Designing a nanobody against tick prefoldin subunit 6

The target is probable prefoldin subunit 6 from hard ticks (Ixodidae): MEALRKTLMQEVEKYKALQKDFQKAYSLRHKLDTQLNENTVVKEELDLLGPDAGVYKLIGPVLVKQDHEEARENVDKRLEYISTELKRHDSLLGELEKKQDAQRDIIRKLEQQIQQSKTK

The starting binder is a nanobody of 126 residues: DVQLVESGGGLVQAGGSLRVSCAASGRTLSIFAYGWFRQAPGKEREFVAAIQSSGGSTYYADSVKGRFTISRDSAKNTVYLQMNSLKPEDTAVYYCAAVYYVSKRSVRNPDEYDYWGQGTQVTVSS

Folding the sequences together gives this model.
Amino acid sequence: MEALRKTLMQEVEKYKALQKDFQKAYSLRHKLDTQLNENTVVKEELDLLGPDAGVYKLIGPVLVKQDHEEARENVDKRLEYISTELKRHDSLLGELEKKQDAQRDIIRKLEQQIQQSKTK
Amino acid sequence: DVQLVESGGGLVQAGGSLRVSCAASGRTLSIFAYGWFRQAPGKEREFVAAIQSSGGSTYYADSVKGRFTISRDSAKNTVYLQMNSLKPEDTAVYYCAAVYYVSKRSVRNPDEYDYWGQGTQVTVSS
């Protein structure tokens, strides 16, 4: 009885740790979602510009003229990086969900064992 | 976990129309870019059309411009390919693919897409 209760408490602490890891990864993924949307809008605006339009970047209070093709390439590289990171976080969230499900099953079985031991 | 399921394929006469659908499930599907690719027997998989995640920018292979239209319904997480004026050369298995972002350089390359469906057969008879 006491050994089963101690084991259950240990497995619950593992489950709480998985929940924290999931929330952290989910929060980081949400930030990446926002960055993807913001940079995609910038890229679409750049793609609408003709070759003669001025493109400027704000660095502090100063507008600095940018080369059109370099500006497009820099935003593309940033978006490709964000895309790769989103895929990585999707995989992590999926693995953490599987671990949480497995941990929930372990906890349920221990609770059943504790309940069954009360009848003997 | 992202899953793509194509539907709406079938047999159609040349000159006819068909709409194929790609239902997406999983996390944050509204931010994906989607592409349609096709593969005829004995040929390599080729690009057909794509739609960007925001803004609705679309891309088409030259062989389908003016005949095919890609669209999306964000509320249903579904992407459509409306195929008009179909030709026997359009006969293929049509695959839906997804990735978070495509560029003009990457959009036509199937290796740049991360998630794929199982495909739906489209057959155009003469």

The site is a helical surface rich in charge. The target offers acidic residues such as D33, E69, D76, E80, D90 and E97, basic ones such as R29, K43 and K87, and among them the hydrophobic L36, L79, L86 and L93. Numbering runs sequentially along each chain and follows no antibody scheme. All structures and binding effects here are computed, and none is measured.

Each candidate carries substitutions in the binder's loops, CDR1, CDR2 or CDR3, and is compared with the reference, the best design so far. The starting nanobody is the first reference, and it cannot be placed on the target with confidence.

1. What happens when Y101F removes a hydroxyl group from CDR3? The candidate ranks lower than the reference. Phenylalanine keeps the aromatic ring but cannot form tyrosine's side-chain hydrogen bonds. That hints at a use for the hydroxyl, although neither design has a pose reliable enough to identify a partner.

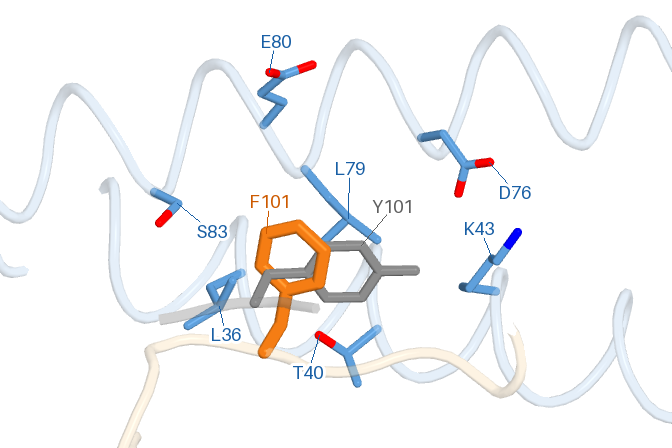
Y101F is shown with target L36, T40, K43, D76, L79, E80 and S83, with the old side chain gray, the new one orange and the target's residues blue. These views use one predicted model apiece and draw its polar contacts as dashes; the text follows the consensus of the predictions, so the two can differ.

2. How does G55S/R105S, which puts one serine in CDR2 and another in CDR3, compare? It is expected to reduce affinity. The binder gives up a flexible glycine and a positive charge, but its placement stays uncertain, and neither loss can be singled out.

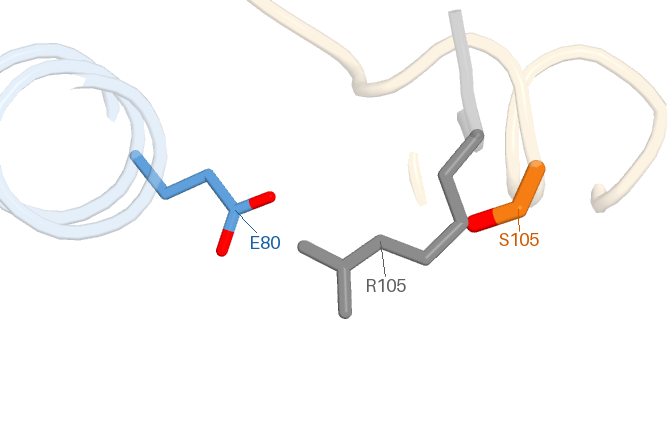
The binder's R105S substitution is shown with target E80.

3. What if R27K/R105Y replaces an arginine in both CDR1 and CDR3? This pair ranks lower. Lysine preserves the charge at binder position 27, while tyrosine trades the charge at 105 for a ring. There are no dependable contacts to explain the result.

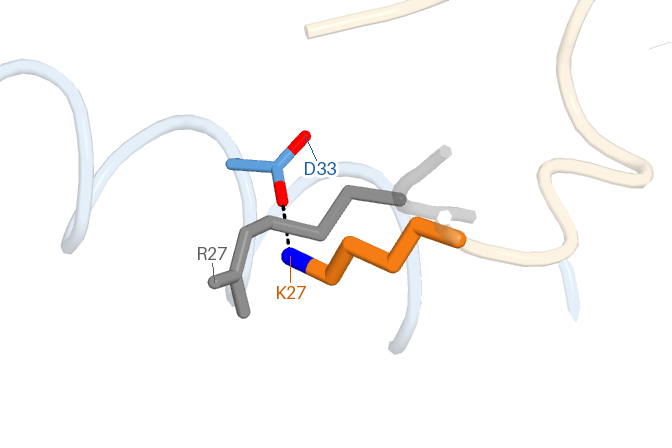
R27K appears with target D33, the old binder laid onto the new pose.

4. What comes of S54K/V99I/Y101R, which adds positive charge to CDR2 and CDR3 and enlarges a valine? The modelled interface deteriorates. The target has many acidic residues, yet these added charges bring no settled pose, which suggests that opposite charge alone is insufficient.

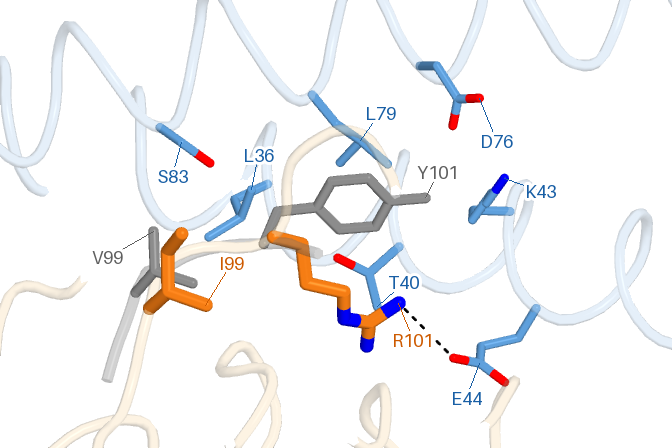
Y101R and V99I are drawn with target L36, T40, K43, E44, D76, L79 and S83.

5. How does the design respond to G56M in CDR2? Predicted affinity falls. Methionine adds hydrophobic bulk and restricts a backbone that glycine leaves free. Either could be the cost, since the binding geometry remains unresolved.

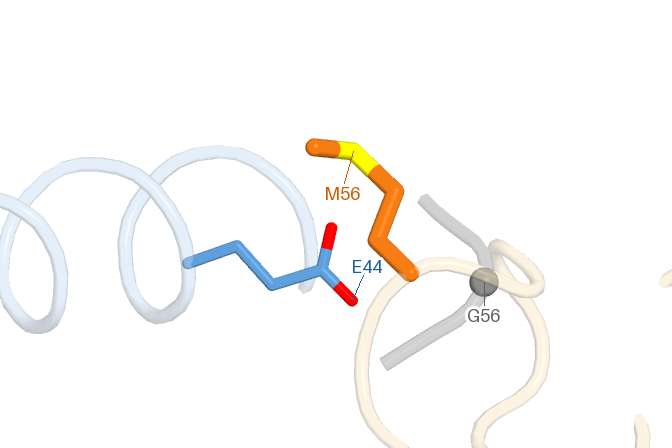
G56M is shown with target E44.

6. Where does G55Y/S57D, with a ring and a negative charge in CDR2, place the candidate? It ranks below the reference. Both candidates that replace the binder's G55 so far fall short, but each carries a second substitution, and neither docks convincingly enough to reveal a cause.

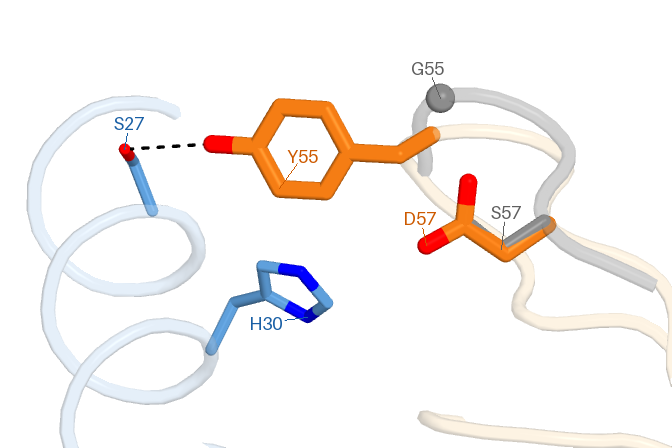
G55Y and S57D appear with target S27 and H30, the old binder superimposed on the new pose.

7. What is the effect of R27H/Y101M, spanning CDR1 and CDR3? The pair is expected to reduce affinity. Histidine is shorter than arginine and mostly neutral, and methionine lacks tyrosine's ring and hydroxyl. With the pose still in doubt, no particular lost contact can be named.

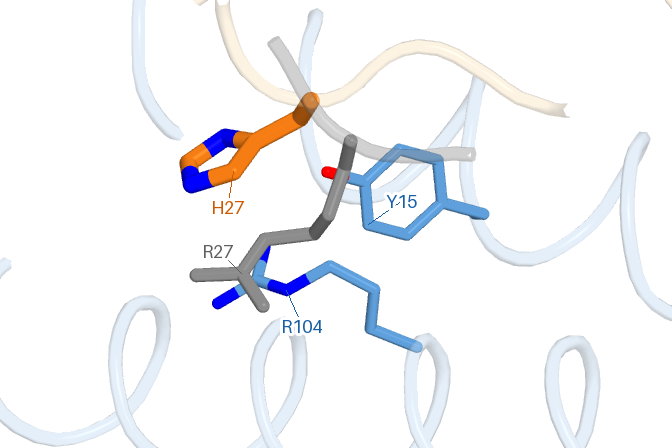
R27H appears with target Y15 and R104, the old binder laid onto the new pose.

8. How does S53W/S54K/D114S fare, enlarging two CDR2 serines and removing an acid from CDR3? It ranks lower. The binder becomes bulkier and more positive without finding a definite position, and the individual effects of the substitutions stay hidden.

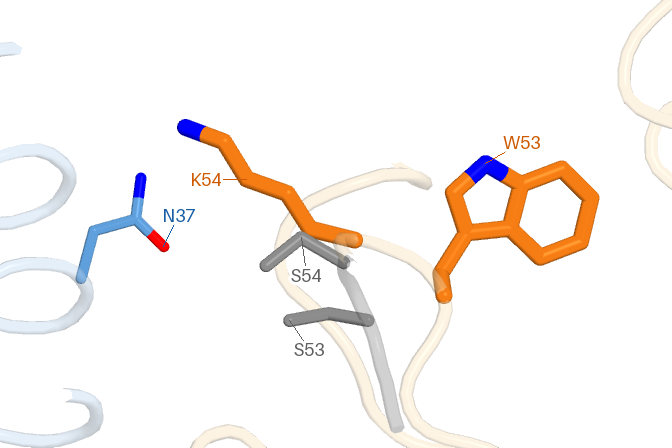
S54K and S53W are drawn with target N37, the old binder superimposed on the new pose.

9. What does K104Y do by itself in CDR3? The modelled interface deteriorates. A flexible, positive side chain may suit this position better than a neutral ring, though no trustworthy pose supports that inference.

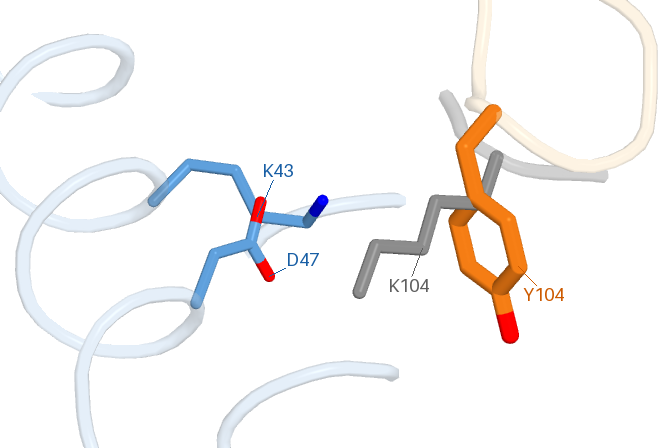
K104Y is shown with target K43 and D47.

10. What follows when S54H/G55V/S103W enlarges three small residues in CDR2 and CDR3? The candidate ranks lower, leaving the starting nanobody as the reference. Crowding or altered loop shape is conceivable, but the placement is too uncertain to tell.

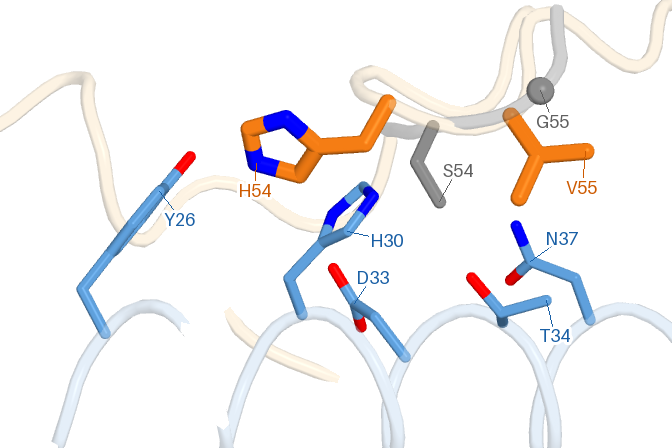
S54H and G55V appear with target Y26, H30, D33, T34 and N37, the old binder laid onto the new pose.

11. How does Q52R, a longer and positive side chain in CDR2, compare? It ranks higher and becomes the reference. The binder now has a credible pose, yet its R52 holds no consistent contact with the target. Direct contacts therefore do not explain the gain, and an indirect effect on loop conformation is only a possibility.

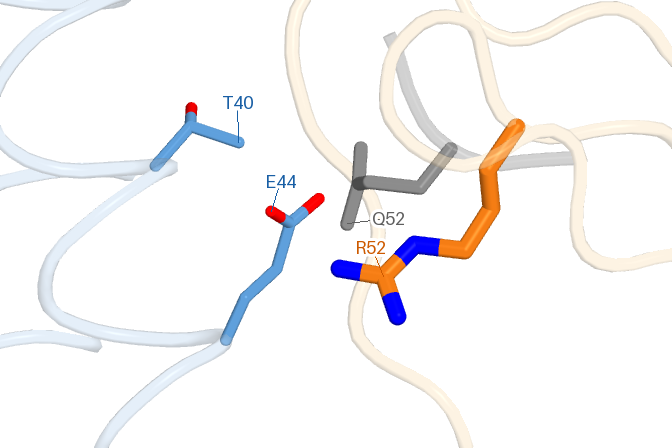
Q52R is shown with target T40 and E44.

12. What happens when E112K/D114S replaces two acids in CDR3? The modelled interface improves, and both substitutions are carried forward. Where E112 has no lasting partner, the binder's K112 forms a salt bridge with target E80. Binder position 114 loses its salt bridge to target K87, but the serine still rests against that lysine and adds a backbone hydrogen bond to it. Elsewhere, binder Y100 gains a backbone hydrogen bond to target S83 and binder S103 a hydrogen bond to target E80, while binder R27 parts from target R29. Charge reversal near an acid plausibly helps seat CDR3, although neither substitution is tested alone.

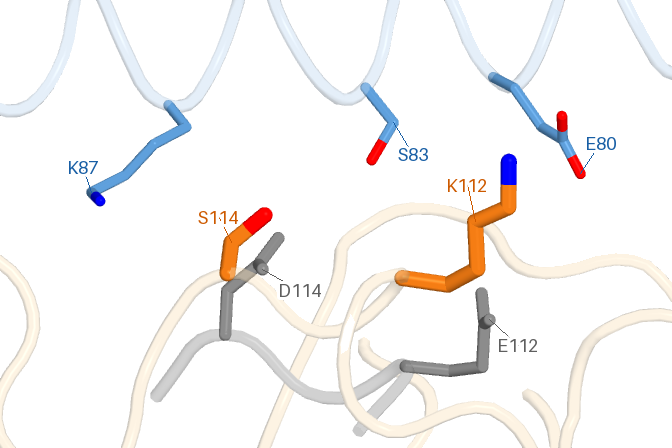
D114S and E112K are drawn with target E80, S83 and K87.

13. What comes of I31F/Y100L/Y115W, which rearranges the aromatic residues of CDR1 and CDR3? It is expected to reduce affinity sharply, and the pose becomes unreliable. In the reference, binder Y100 lies against target L36, S83, L86 and D90 and hydrogen-bonds to target R29 and D90. Binder Y115 leans on target K87 and also bonds to D90, whereas binder I31 only grazes target D33 and L36. Losing both tyrosine hydroxyls is a likely cause, though the larger residue at 31 may contribute.

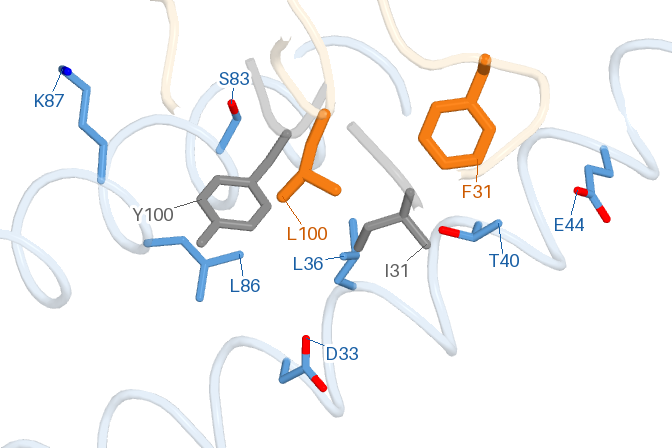
Y100L and I31F are shown with target D33, L36, T40, E44, S83, L86 and K87.

14. Where does L29P/K104R stand, with a proline in CDR1 and an exchange of basic residues in CDR3? It ranks higher and takes over as the reference. The binder's R104 makes a salt bridge with target D47, whereas K104 has no stable contact. Binder position 29 has no steady partner before or after, but its neighbours gain some: R27 meets target R29 and pairs with target D90, and S30 hydrogen-bonds to target D33. The backbone bond from binder S114 to target K87 is lost. Proline may organize CDR1 while arginine extends the reach of CDR3, but their shares cannot be separated.

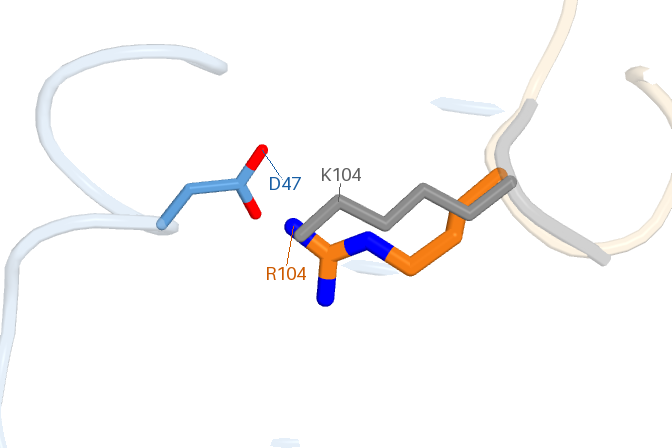
K104R is shown with target D47.

15. What if F32M/Y115Q replaces a ring in both CDR1 and CDR3 with a flexible chain? The modelled interface deteriorates greatly. Binder F32 sits against target T40, a contact that methionine does not keep. Binder Q115 still touches target K87 but lacks tyrosine's hydrogen bond to target D90. Close contact also lapses between binder R27 and target R29, and between binder Y100 and target D90, suggesting that one or both rings support the wider interface.

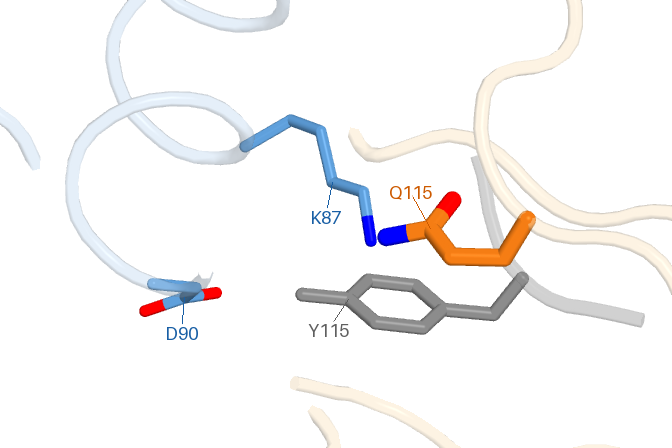
Y115Q is drawn with target K87 and D90.

16. How does R27I/S114N/Y115N fare, with a hydrophobic residue in CDR1 and two amides in CDR3? It ranks far lower, and the binder can no longer be placed reliably. In the reference, binder R27 forms a salt bridge with target D90 and lies against target R29 despite their like charges. Binder S114 and Y115 both touch target K87, and Y115 bonds to target D90. Isoleucine cannot form a salt bridge and asparagine is much shorter than tyrosine, so a weaker hold around D90 is a plausible reading.

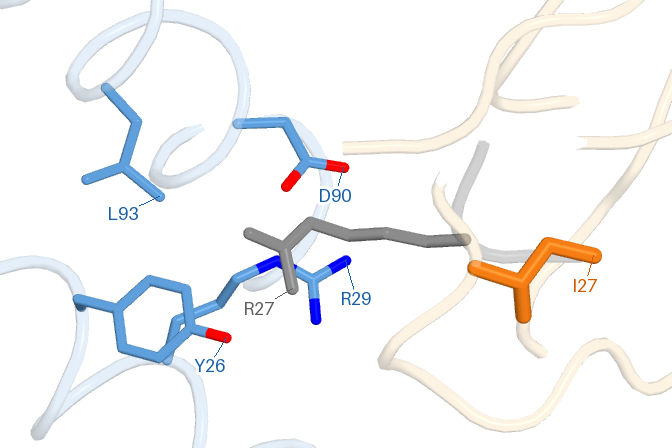
R27I is shown with target Y26, R29, D90 and L93.

17. What is the effect of S30N/I31K/Y34F, all within CDR1? The set is expected to enhance affinity and becomes the reference. Unlike I31, which has no persistent contact, binder K31 lies along target D33 and L36, forms a salt bridge with D33 and hydrogen-bonds to target N37. Binder N30 gives up serine's bond to target D33, and position 34 has no steady contact either way. Binder T28 gains a hydrogen bond to target R29, binder R27 reaches target L93, and binder D1 no longer sits near the like-charged target D90. Salt bridges from binder R27 to target D90 and from binder R105 to target E73 disappear. Lysine looks the likeliest contributor, its hydrocarbon stem suiting leucine and its charged tip the polar residues, but it is not tested alone.

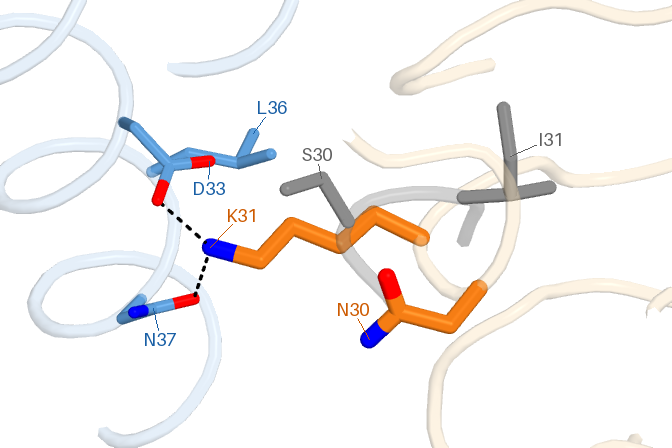
I31K and S30N are drawn with target D33, L36 and N37.

18. What does T28H do by bringing an imidazole ring into CDR1? The candidate ranks lower and is set aside. Histidine keeps the hydrogen bond to target R29 and also presses against that residue. However, binder R27 loses its close fit with target R29, as does binder K31 with target D33 and L36. The larger side chain seems to gain its contact at its neighbours' expense.

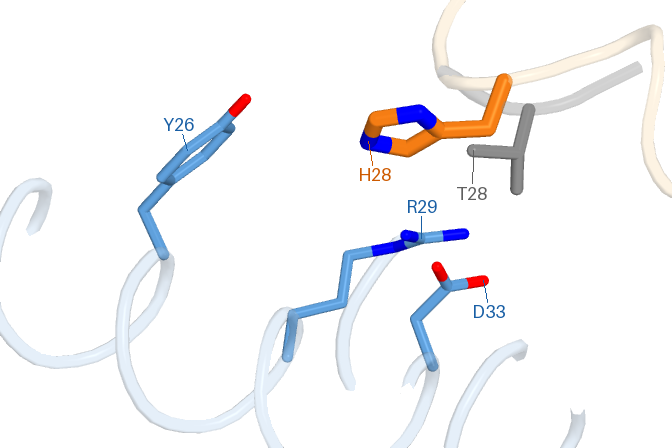
T28H is shown with target Y26, R29 and D33.

The best design overall is candidate 17, which carries L29P/S30N/I31K/Y34F/Q52R/K104R/E112K/D114S. It ranks far higher than the start and has a confidently predicted interface.

Its sequence is: DVQLVESGGGLVQAGGSLRVSCAASGRTPNKFAFGWFRQAPGKEREFVAAIRSSGGSTYYADSVKGRFTISRDSAKNTVYLQMNSLKPEDTAVYYCAAVYYVSRRSVRNPDKYSYWGQGTQVTVSS

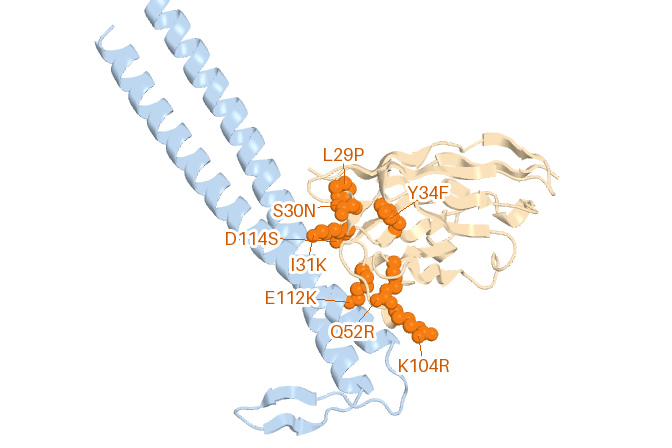
The whole final complex shows the target in pale blue and the binder in pale orange, with side chains that differ from the start as orange spheres.

For this target, the predictions favor CDR3 tyrosines that combine a broad ring with hydrogen bonding. Binder Y100 covers target L36, S83 and L86 while bonding to target R29 and D90. Binder Y101 lies against target D76, L79 and E80 and bonds to target K43 and D76. Both make backbone hydrogen bonds to target S83. Binder Y115 links target K87 and D90, and the small binder residues S103 and S114 fit against target D76 and K87, respectively.

Around this core, they favor long basic side chains that reach particular acids. In the final model, binder K31 pairs with target D33, binder R27 with target E97, and binder R105 with target E69. A compact threonine at binder position 28 serves target R29 without apparent crowding. Arginine at binder position 52 is favored for unexplained reasons, despite lying near the positive target K43. The binder's K112 and R104 arrive in improved candidates, but their salt bridges are absent from the final model.

The predictions argue against removing the hydroxyl of binder Y101 and against T28H, G56M or K104Y. They also give no support to adding bulk at binder positions 53 to 55. Most of all, they caution against disturbing the aromatic contacts: every large drop involves replacing binder Y115, though always alongside other substitutions.